# Shaping a helical minibinder against DinB

The starting design is a 91-residue minibinder with four helices. Its third helix lies across the target, damage-inducible protein DinB from Paenibacillus, while the second and fourth touch the edges of the site. All structures here are computed, and changes in binding come from a prediction model's score for each mutant's interface, not from measurement.

Target: MIITPIFNQLNIAIQSLIHMSEQFTEEELSKCPITNKRSMMEVLIHIAVICRADYVISCEATIDEMSEFYKRNEPITLSEIRRDLSANYQYLYQVYAGYTQEELHEIKTSYWGVSYSRYEWLLEIVAHVYHHRGQLHSMLAQNVRDPLVALFQ

Starting design: SAEVRRRIIDLLLELLKAVDEGNPDEAVKLLIRLLAVVADDDDDDSKDIRAQLRVLLQAVSRDGGSFDEKFKEAMRKMIEALLRRVRDDAQ

Here is the predicted structure of the unmutated complex.
């Protein structure tokens, strides 16, 4: 399937994030290294929902529907974060595996007005996760210690 | 408290200005500060406010710094709704 290589790359990012989270305590991750910036824990929480949140956005969810989504999808502990990293990846895979070629080319518009095909939305999700993995890795290396994780295969 | 509420109102007014001026970097900073101010509250109203702030933050963070008028109007409406909600909680 045309999506399989994309999910292979997304899985690399998700598994490395799970591995990173296992190397640090909640106390270490709750540090706020720059005033008015997210803590490392807040970045992790954000990443944990991306696969599901961005998928719902790509289904043309309204502002109110997304507000309800975030209210219901707020992991708090590292255990919940790791569960959600894995579960939201698997959910995204299941829904994309069910799309036909024609469905993958359908244009979907976010509540802020950006339009991509479903296929490009999947690529956007991968890029979004990798962007924040880079952010988190840099924050950990600078403020706690180098994570012992292979970032790529 | 009244002091926390006043700070939220001040930050929301600054956010409205940042959106009107098309300044996404400032809008992101203000949204993160707002989320921090409401982070400890567990009541249903605070959860709704945080969820709406995350919707705004997601949109502003992904826009790449170009705010068209349709985008600004949508953001303005949400910020004004938040202002009304915070002011009404003074009851």
């Amino acid at each position: 399937m045309i999506i399989t290589p994309i999910f292979n790359q997304l899985n690399i990012a998700i598994q490395s994030l799970i591995h990173m989270s296992e190397q640090f305590t909640e106390e270490e991750l709750s540090k706020c290294p720059i005033t008015n910036k997210r803590s490392m824990m807040e970045v992790l929480i954000h990443i944990a929902v991306i696969c599901r949140a961005d998928y719902v956005i790509s289904c043309e969810a309204t502002i109110d529907e997304m507000s309800e989504f975030y209210k219901r999808n707020e992991p708090i502990t590292l255990s919940e974060i790791r569960r959600d990293l894995s579960a939201n990846y698997q959910y995204l895979y299941q829904v994309y595996a069910g799309y036909t070629q024609e469905e993958l080319h359908e244009i979907k518009t976010s509540y802020w007005g950006v339009s991509y095909s479903r296929y490009e939305w999947l690529l956007e999700i991968v890029a979004h996760v990798y962007h924040h993995r880079g952010q988190l890795h840099s924050m950990l290396a600078q403020n706690v210690r180098d994570p012992l994780v292979a970032l790529f295969q | 408290s009244a002091e926390v509420r006043r700070r939220i109102i001040d930050l929301l007014l600054e956010l409205l200005k940042a959106v009107d001026e098309g300044n996404p970097d400032e809008a992101v900073k203000l949204l993160i500060r707002l989320l921090a101010v409401v982070a400890d509250d567990d009541d249903d109203d605070s959860k709704d406010i945080r969820a709406q702030l995350r919707v705004l933050l997601q949109a502003v963070s992904r826009d790449g710094g170009s705010f068209d008028e349709k985008f600004k109007e949508a953001m303005r409406k949400m910020i004004e709704a938040l202002l009304r909600r915070v002011r009404d909680d003074a009851q």

Binder V55 rests among target I63, M66, S67, Y70 and Y111, and binder R62 reaches target D54, W112, E124 and H128. Each mutant is made from, and compared with, the running best, initially this design.

## The rim and helix 3

The first mutant combines R33I, D44E and F71L. The original residues respectively hydrogen-bond to target N36, form a salt bridge with target K71 and lean on target W112. It is inferior by the score. The model cannot place it reliably, so contacts offer no explanation.

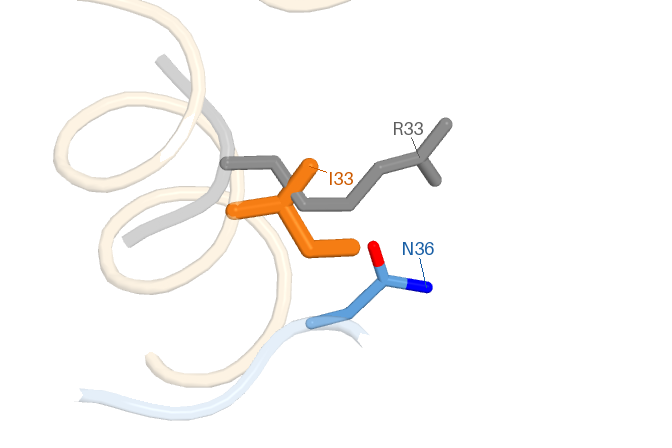
R33I beside target N36, with the old side chain gray, the new one orange and target residues blue. Dashes in these pictures mark polar contacts in a single prediction; some don't hold up in repeat predictions, and the text doesn't count them.

Next come P24K, R54Y and R62G. Binder P24 has no lasting partner, R54 lies against target Y70, and R62 pairs with target D54 and E124. The combination is predicted to be damaging. Its placement is also uncertain, leaving the cause unresolved.

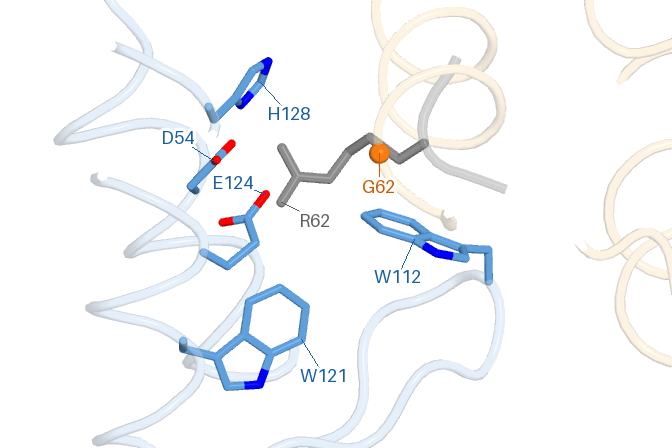
R62G with target D54, W112, E124 and H128.

L35Q changes a residue without a regular partner, while Q58D shortens one that hydrogen-bonds to target D54 and touches target I57 and W112. This mutant is far superior by the score and becomes the running best. Binder Q35 hydrogen-bonds to target R38, and binder D58 to target Y70 while staying against W112. Both polar groups plausibly find good hydrogen-bond donors, but their contributions cannot be separated.

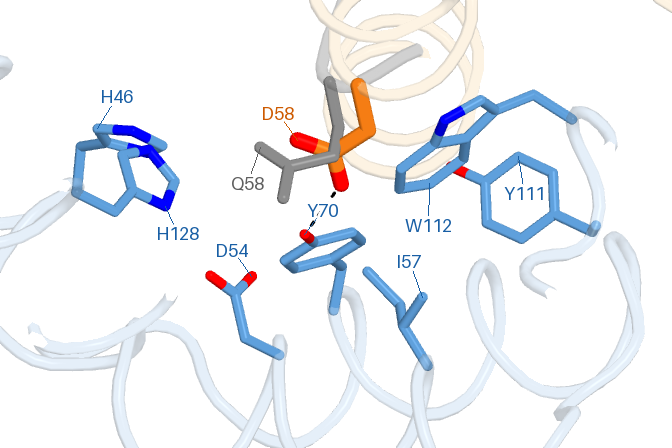
Q58D among target D54, I57, Y70 and W112.

## Around target W112

A39K, R54I and R62W replace residues that respectively graze target E42, lie against Y70 and bridge to D54 and E124. The predicted damage is large. Binder K39 gains a salt bridge to E42 and I54 still meets Y70, while W62 settles against target W112, W121 and E124. Binder D58 loses W112, suggesting that the bulky ring may disturb its neighbours.

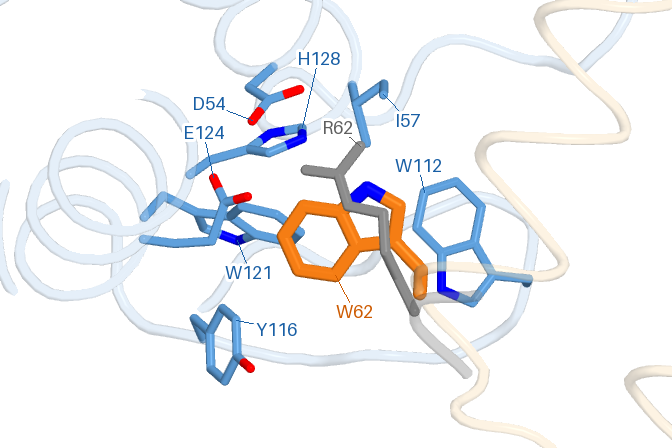
R62W near target D54, W112, W121 and E124.

R62W returns with L57A, at a residue brushing target R38, and A74T, at one without a partner. By the score, this mutant is inferior. Binder A57 loses touch, T74 skims target Y111, and W62 again trades salt bridges for packing. The shared tryptophan is a suspect, though it is never tested alone.

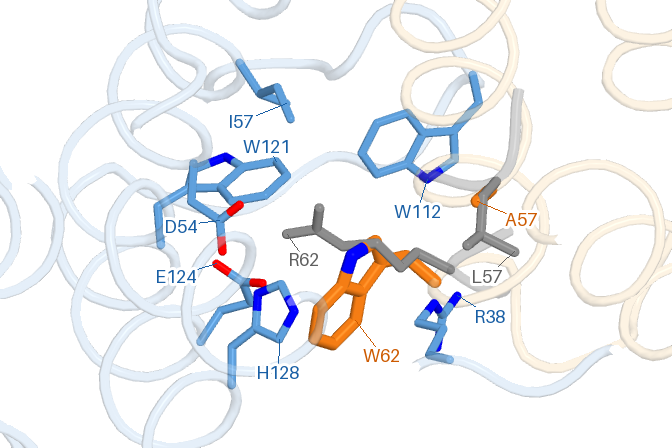
R62W and L57A with target R38, W112 and E124.

R7T, R62N and D63I alter a hydrogen bond to target N36, the arginine's salt bridges and a light touch on target W112. Together they are predicted to be severely damaging. No dependable complex emerges to show why.

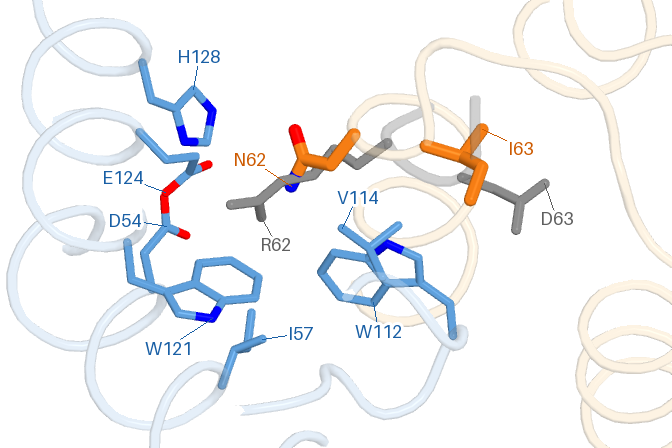
R62N and D63I near target D54, W112 and E124.

Another mutant joins I32T, at a contact with target K37, to V55I in the patch around target M66, and R62M beside target W112. It proves inferior by the score. Binder T32 meets target R38, and M62 retains packing without salt bridges. Binder I55 keeps valine's partners, but A51 loses target Y70 and K71, so the extra methyl group may nudge the helix.

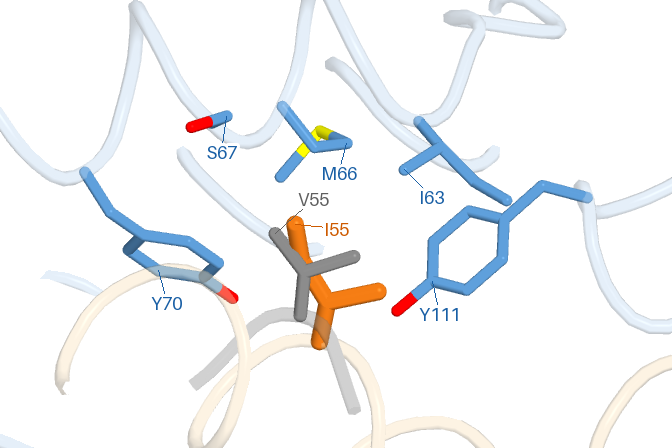
V55I among target I63, M66, S67, Y70 and Y111.

## The charged edges and the central patch

R7H, D48E and R50H change the binder's links to target N36, K71 and E74, respectively. The prediction is that they are damaging. Binder H7 loses contact, and H50, shorter and mostly neutral, only grazes E74. Binder E48 keeps the K71 salt bridge and hydrogen-bonds to target S67, but approaches target E68. Lost pairing and acid-to-acid repulsion could both contribute.

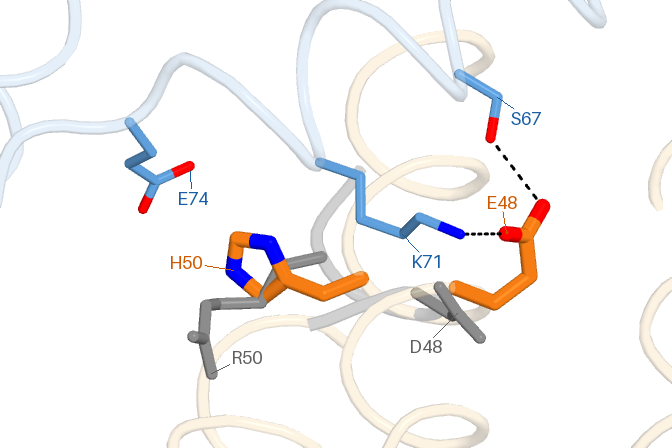
D48E and R50H with target S67, K71 and E74.

I32E replaces the hydrophobic residue against target K37. It comes with D42P, in a loop without regular target contact, and L57Q, at the residue brushing target R38. The mutant is predicted to be advantageous, and all three substitutions carry forward. Binder E32 forms a salt bridge with K37, while P42 and Q57 have no lasting partners. Charge matching is the likeliest reason, although proline could also stiffen the loop.

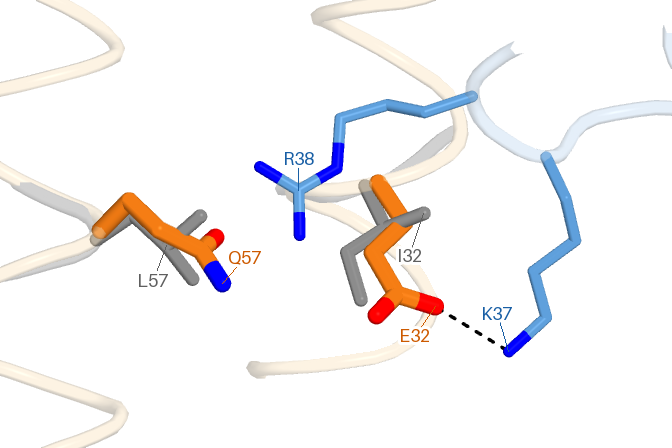
I32E and L57Q beside target K37 and R38.

V55W and D58E enlarge the residue in the central patch and the one hydrogen-bonded to target Y70. The result is far inferior by the score, with no trustworthy docking arrangement. Tryptophan may simply be too large for the space valine fills.

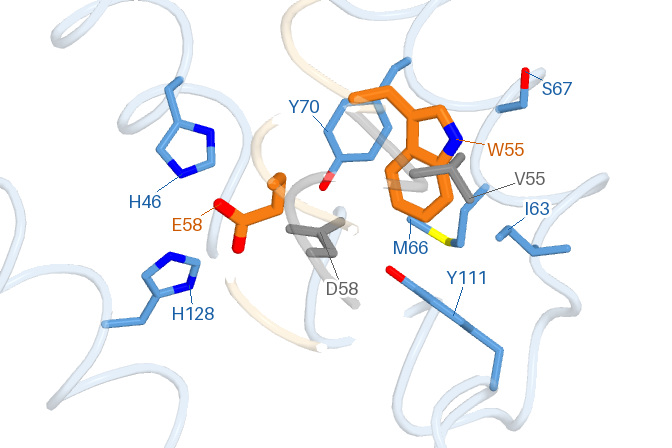
V55W and D58E among target I63, M66, Y70 and Y111.

E32K reverses the charge paired with target K37, and K47I changes a residue skimming target K71 and E74. This pair is predicted to be strongly damaging. The binder shifts: its K32 bridges to target E42 and hydrogen-bonds to K37's backbone, its I47 rests on K71, and its R50 loses the E74 salt bridge. A new ion pair may not repay disruption elsewhere.

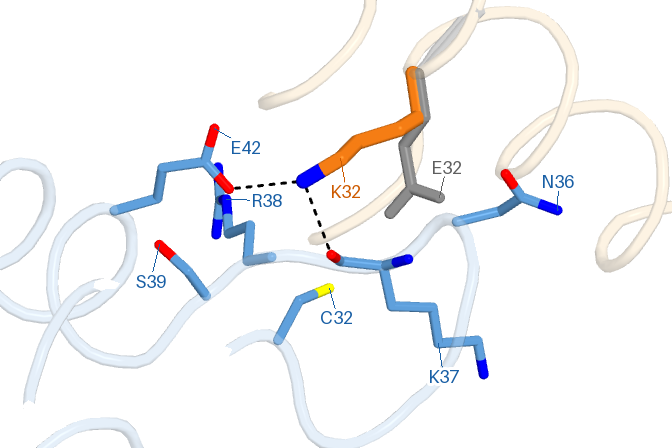
E32K near target K37, R38 and E42, with the old binder laid onto the new pose.

D48W, V55W and R62K change the salt bridge to target K71, the central patch and the bridges to target D54 and E124. By the score, the mutant is greatly inferior. As with the earlier V55W mutant, the model finds no convincing placement, which fits crowding without proving it.

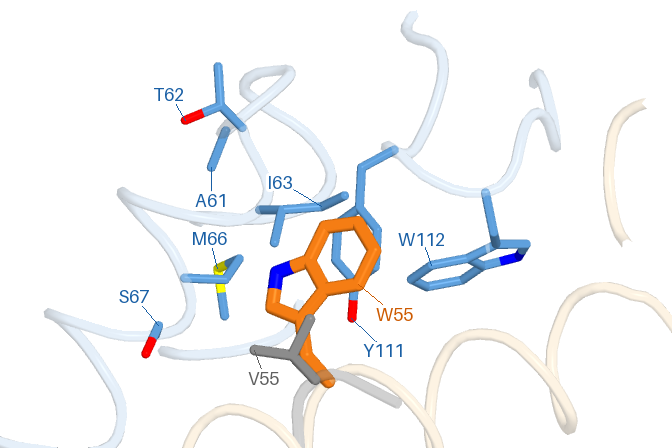
V55W near target I63, M66 and Y111, with the mutant laid onto the earlier design's pose.

## Helix 2 and the end of helix 3

E32F, R33Q and R62Q remove charges that face target K37, N36 and the D54/E124 pair, respectively. They are predicted to be damaging. Binder F32 lies against target K37 and R38, Q33 stays by N36, and Q62 keeps only W112. Binder V55 also loses target I63, so both weaker charge matching and altered seating are possible causes.

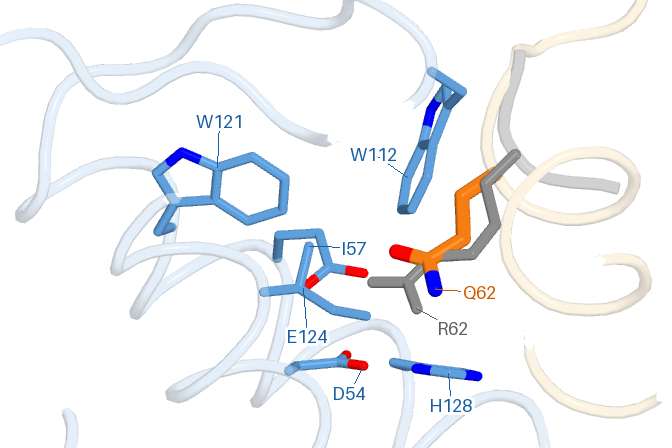
R62Q with target D54, W112 and E124.

R33K and A36M change residues against target N36 and K37, while R62H replaces the arginine paired with the target acids. This mutant comes out inferior by the score. Binder K33 keeps N36, M36 touches N36 and K37, and H62 meets target W112 and hydrogen-bonds to E124. The salt bridges disappear, though that need not be the cause.

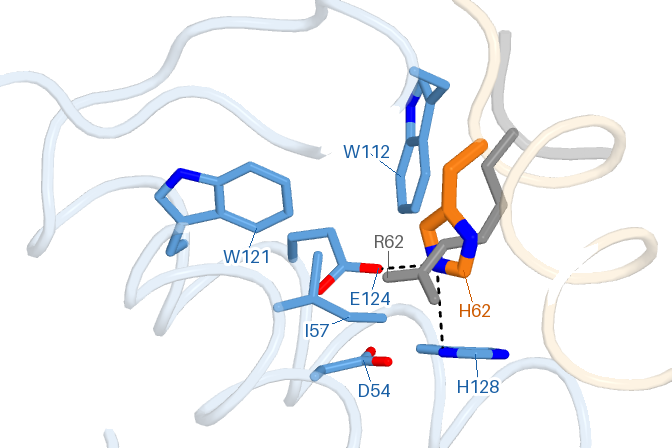
R62H beside target D54, W112 and E124.

## Helix 4 and its neighbours

D44E and A74L change residues that currently lack partners, and D63Y changes one grazing target W112. The mutant is superior by the score and becomes the running best. Binder E44 reaches target K71 and L74 meets target I63, while Y63 still only brushes W112. Longer reach and added hydrophobic contact plausibly help. D44E also appeared in the inferior first mutant, a reminder that a group's outcome does not describe each member.

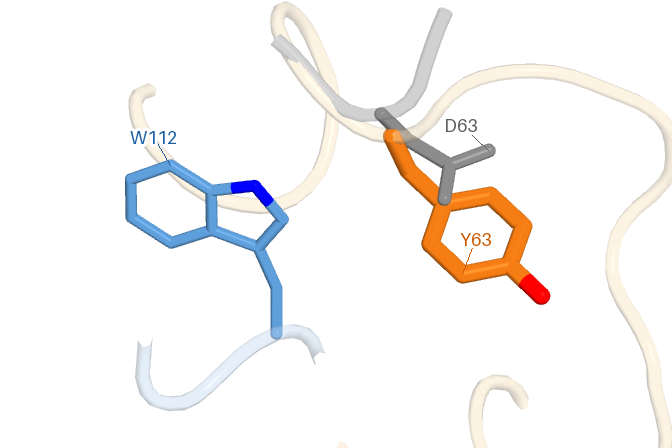
D63Y beside target W112.

I49T changes a residue without target contact, and R62G removes the side chain bridging target D54 and E124. The pair is predicted to be tolerated, scoring about level, and is not kept. Binder T49 remains unengaged, G62 makes a backbone hydrogen bond to target W112, and D58 gains packing against target I57 and Y70. These contacts may compensate. Lost salt bridges alone therefore cannot explain all the earlier outcomes involving binder position 62.

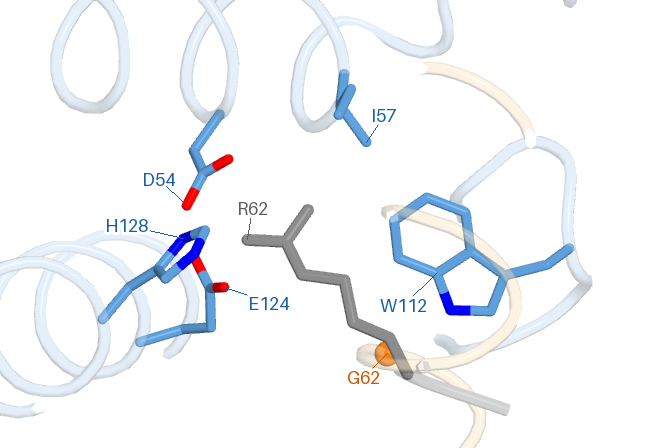
R62G near target D54, I57, W112 and E124.

Q52F replaces a residue grazing target S67, and A59T enlarges one against target W112. The predicted effect is damaging. Binder F52 reaches target I63 and T59 hydrogen-bonds to target Y111, but T59 leaves W112 and binder A51 loses S67. The added bulk may unsettle a close fit.

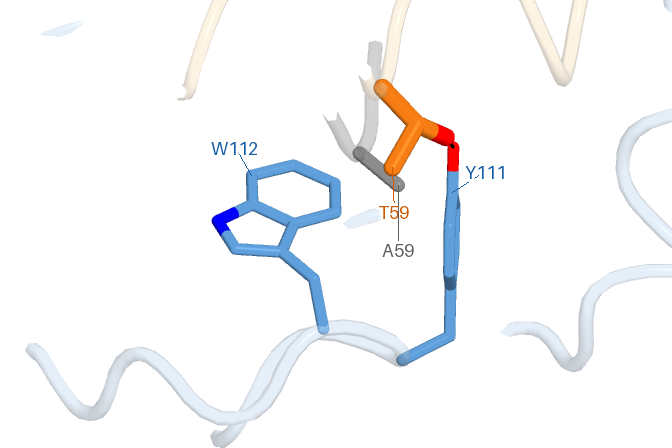
A59T with target Y111 and W112.

D40K reverses a charge close to the acidic target E42, and M78R replaces a residue resting on target I63. The score is essentially unchanged, so the running best stands. Binder K40 only skims the target, while R78 keeps I63 and bridges to target D64. The contacts do not explain why better charge matching brings no predicted gain.

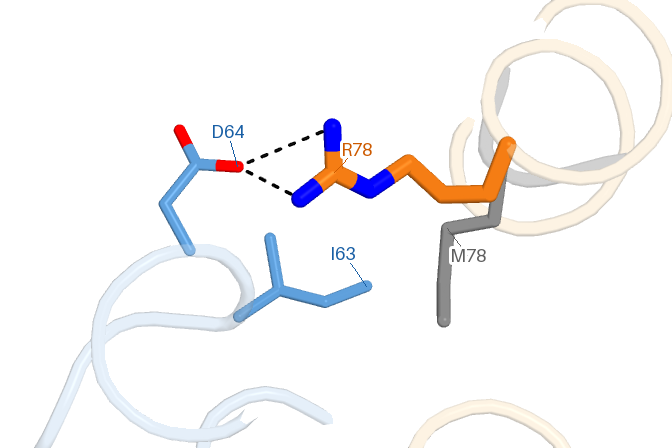
M78R beside target I63 and D64.

## What the target wants

The best design overall carries I32E, L35Q, D42P, D44E, L57Q, Q58D, D63Y and A74L. It is far superior to the start by the score, and its interface is predicted with confidence.

Final design: SAEVRRRIIDLLLELLKAVDEGNPDEAVKLLERLQAVVADDPDEDSKDIRAQLRVLQDAVSRYGGSFDEKFKELMRKMIEALLRRVRDDAQ

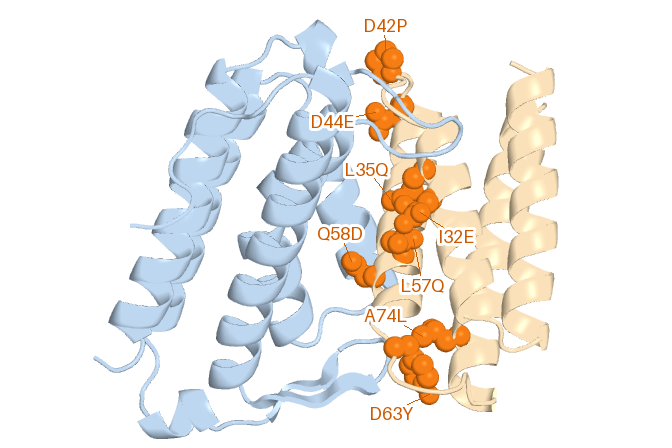
The final complex, with the target pale blue, the binder pale orange and side chains differing from the start as orange spheres.

The predictions favor a closely seated helix 3, with small residues at binder positions 51 and 59 and valine at 55 in the patch formed by target I63, M66, S67, Y70 and Y111. Aspartate at binder 58 suits target Y70. On helix 4, hydrophobic F71 covers target W112, while L74 and M78 cover target I63, although arginine appears tolerated at 78.

Around this core, they favor acids at binder 32, 44 and 48, facing target K37 and K71, and arginines at binder 50 and 54, facing target E74. Binder R62 complements target D54 and E124, but glycine is tolerated there in one setting.

The predictions discourage extra bulk at binder 55, tryptophan at 62 and a positive charge at 32. Because substitutions always come in groups, these preferences remain inferences.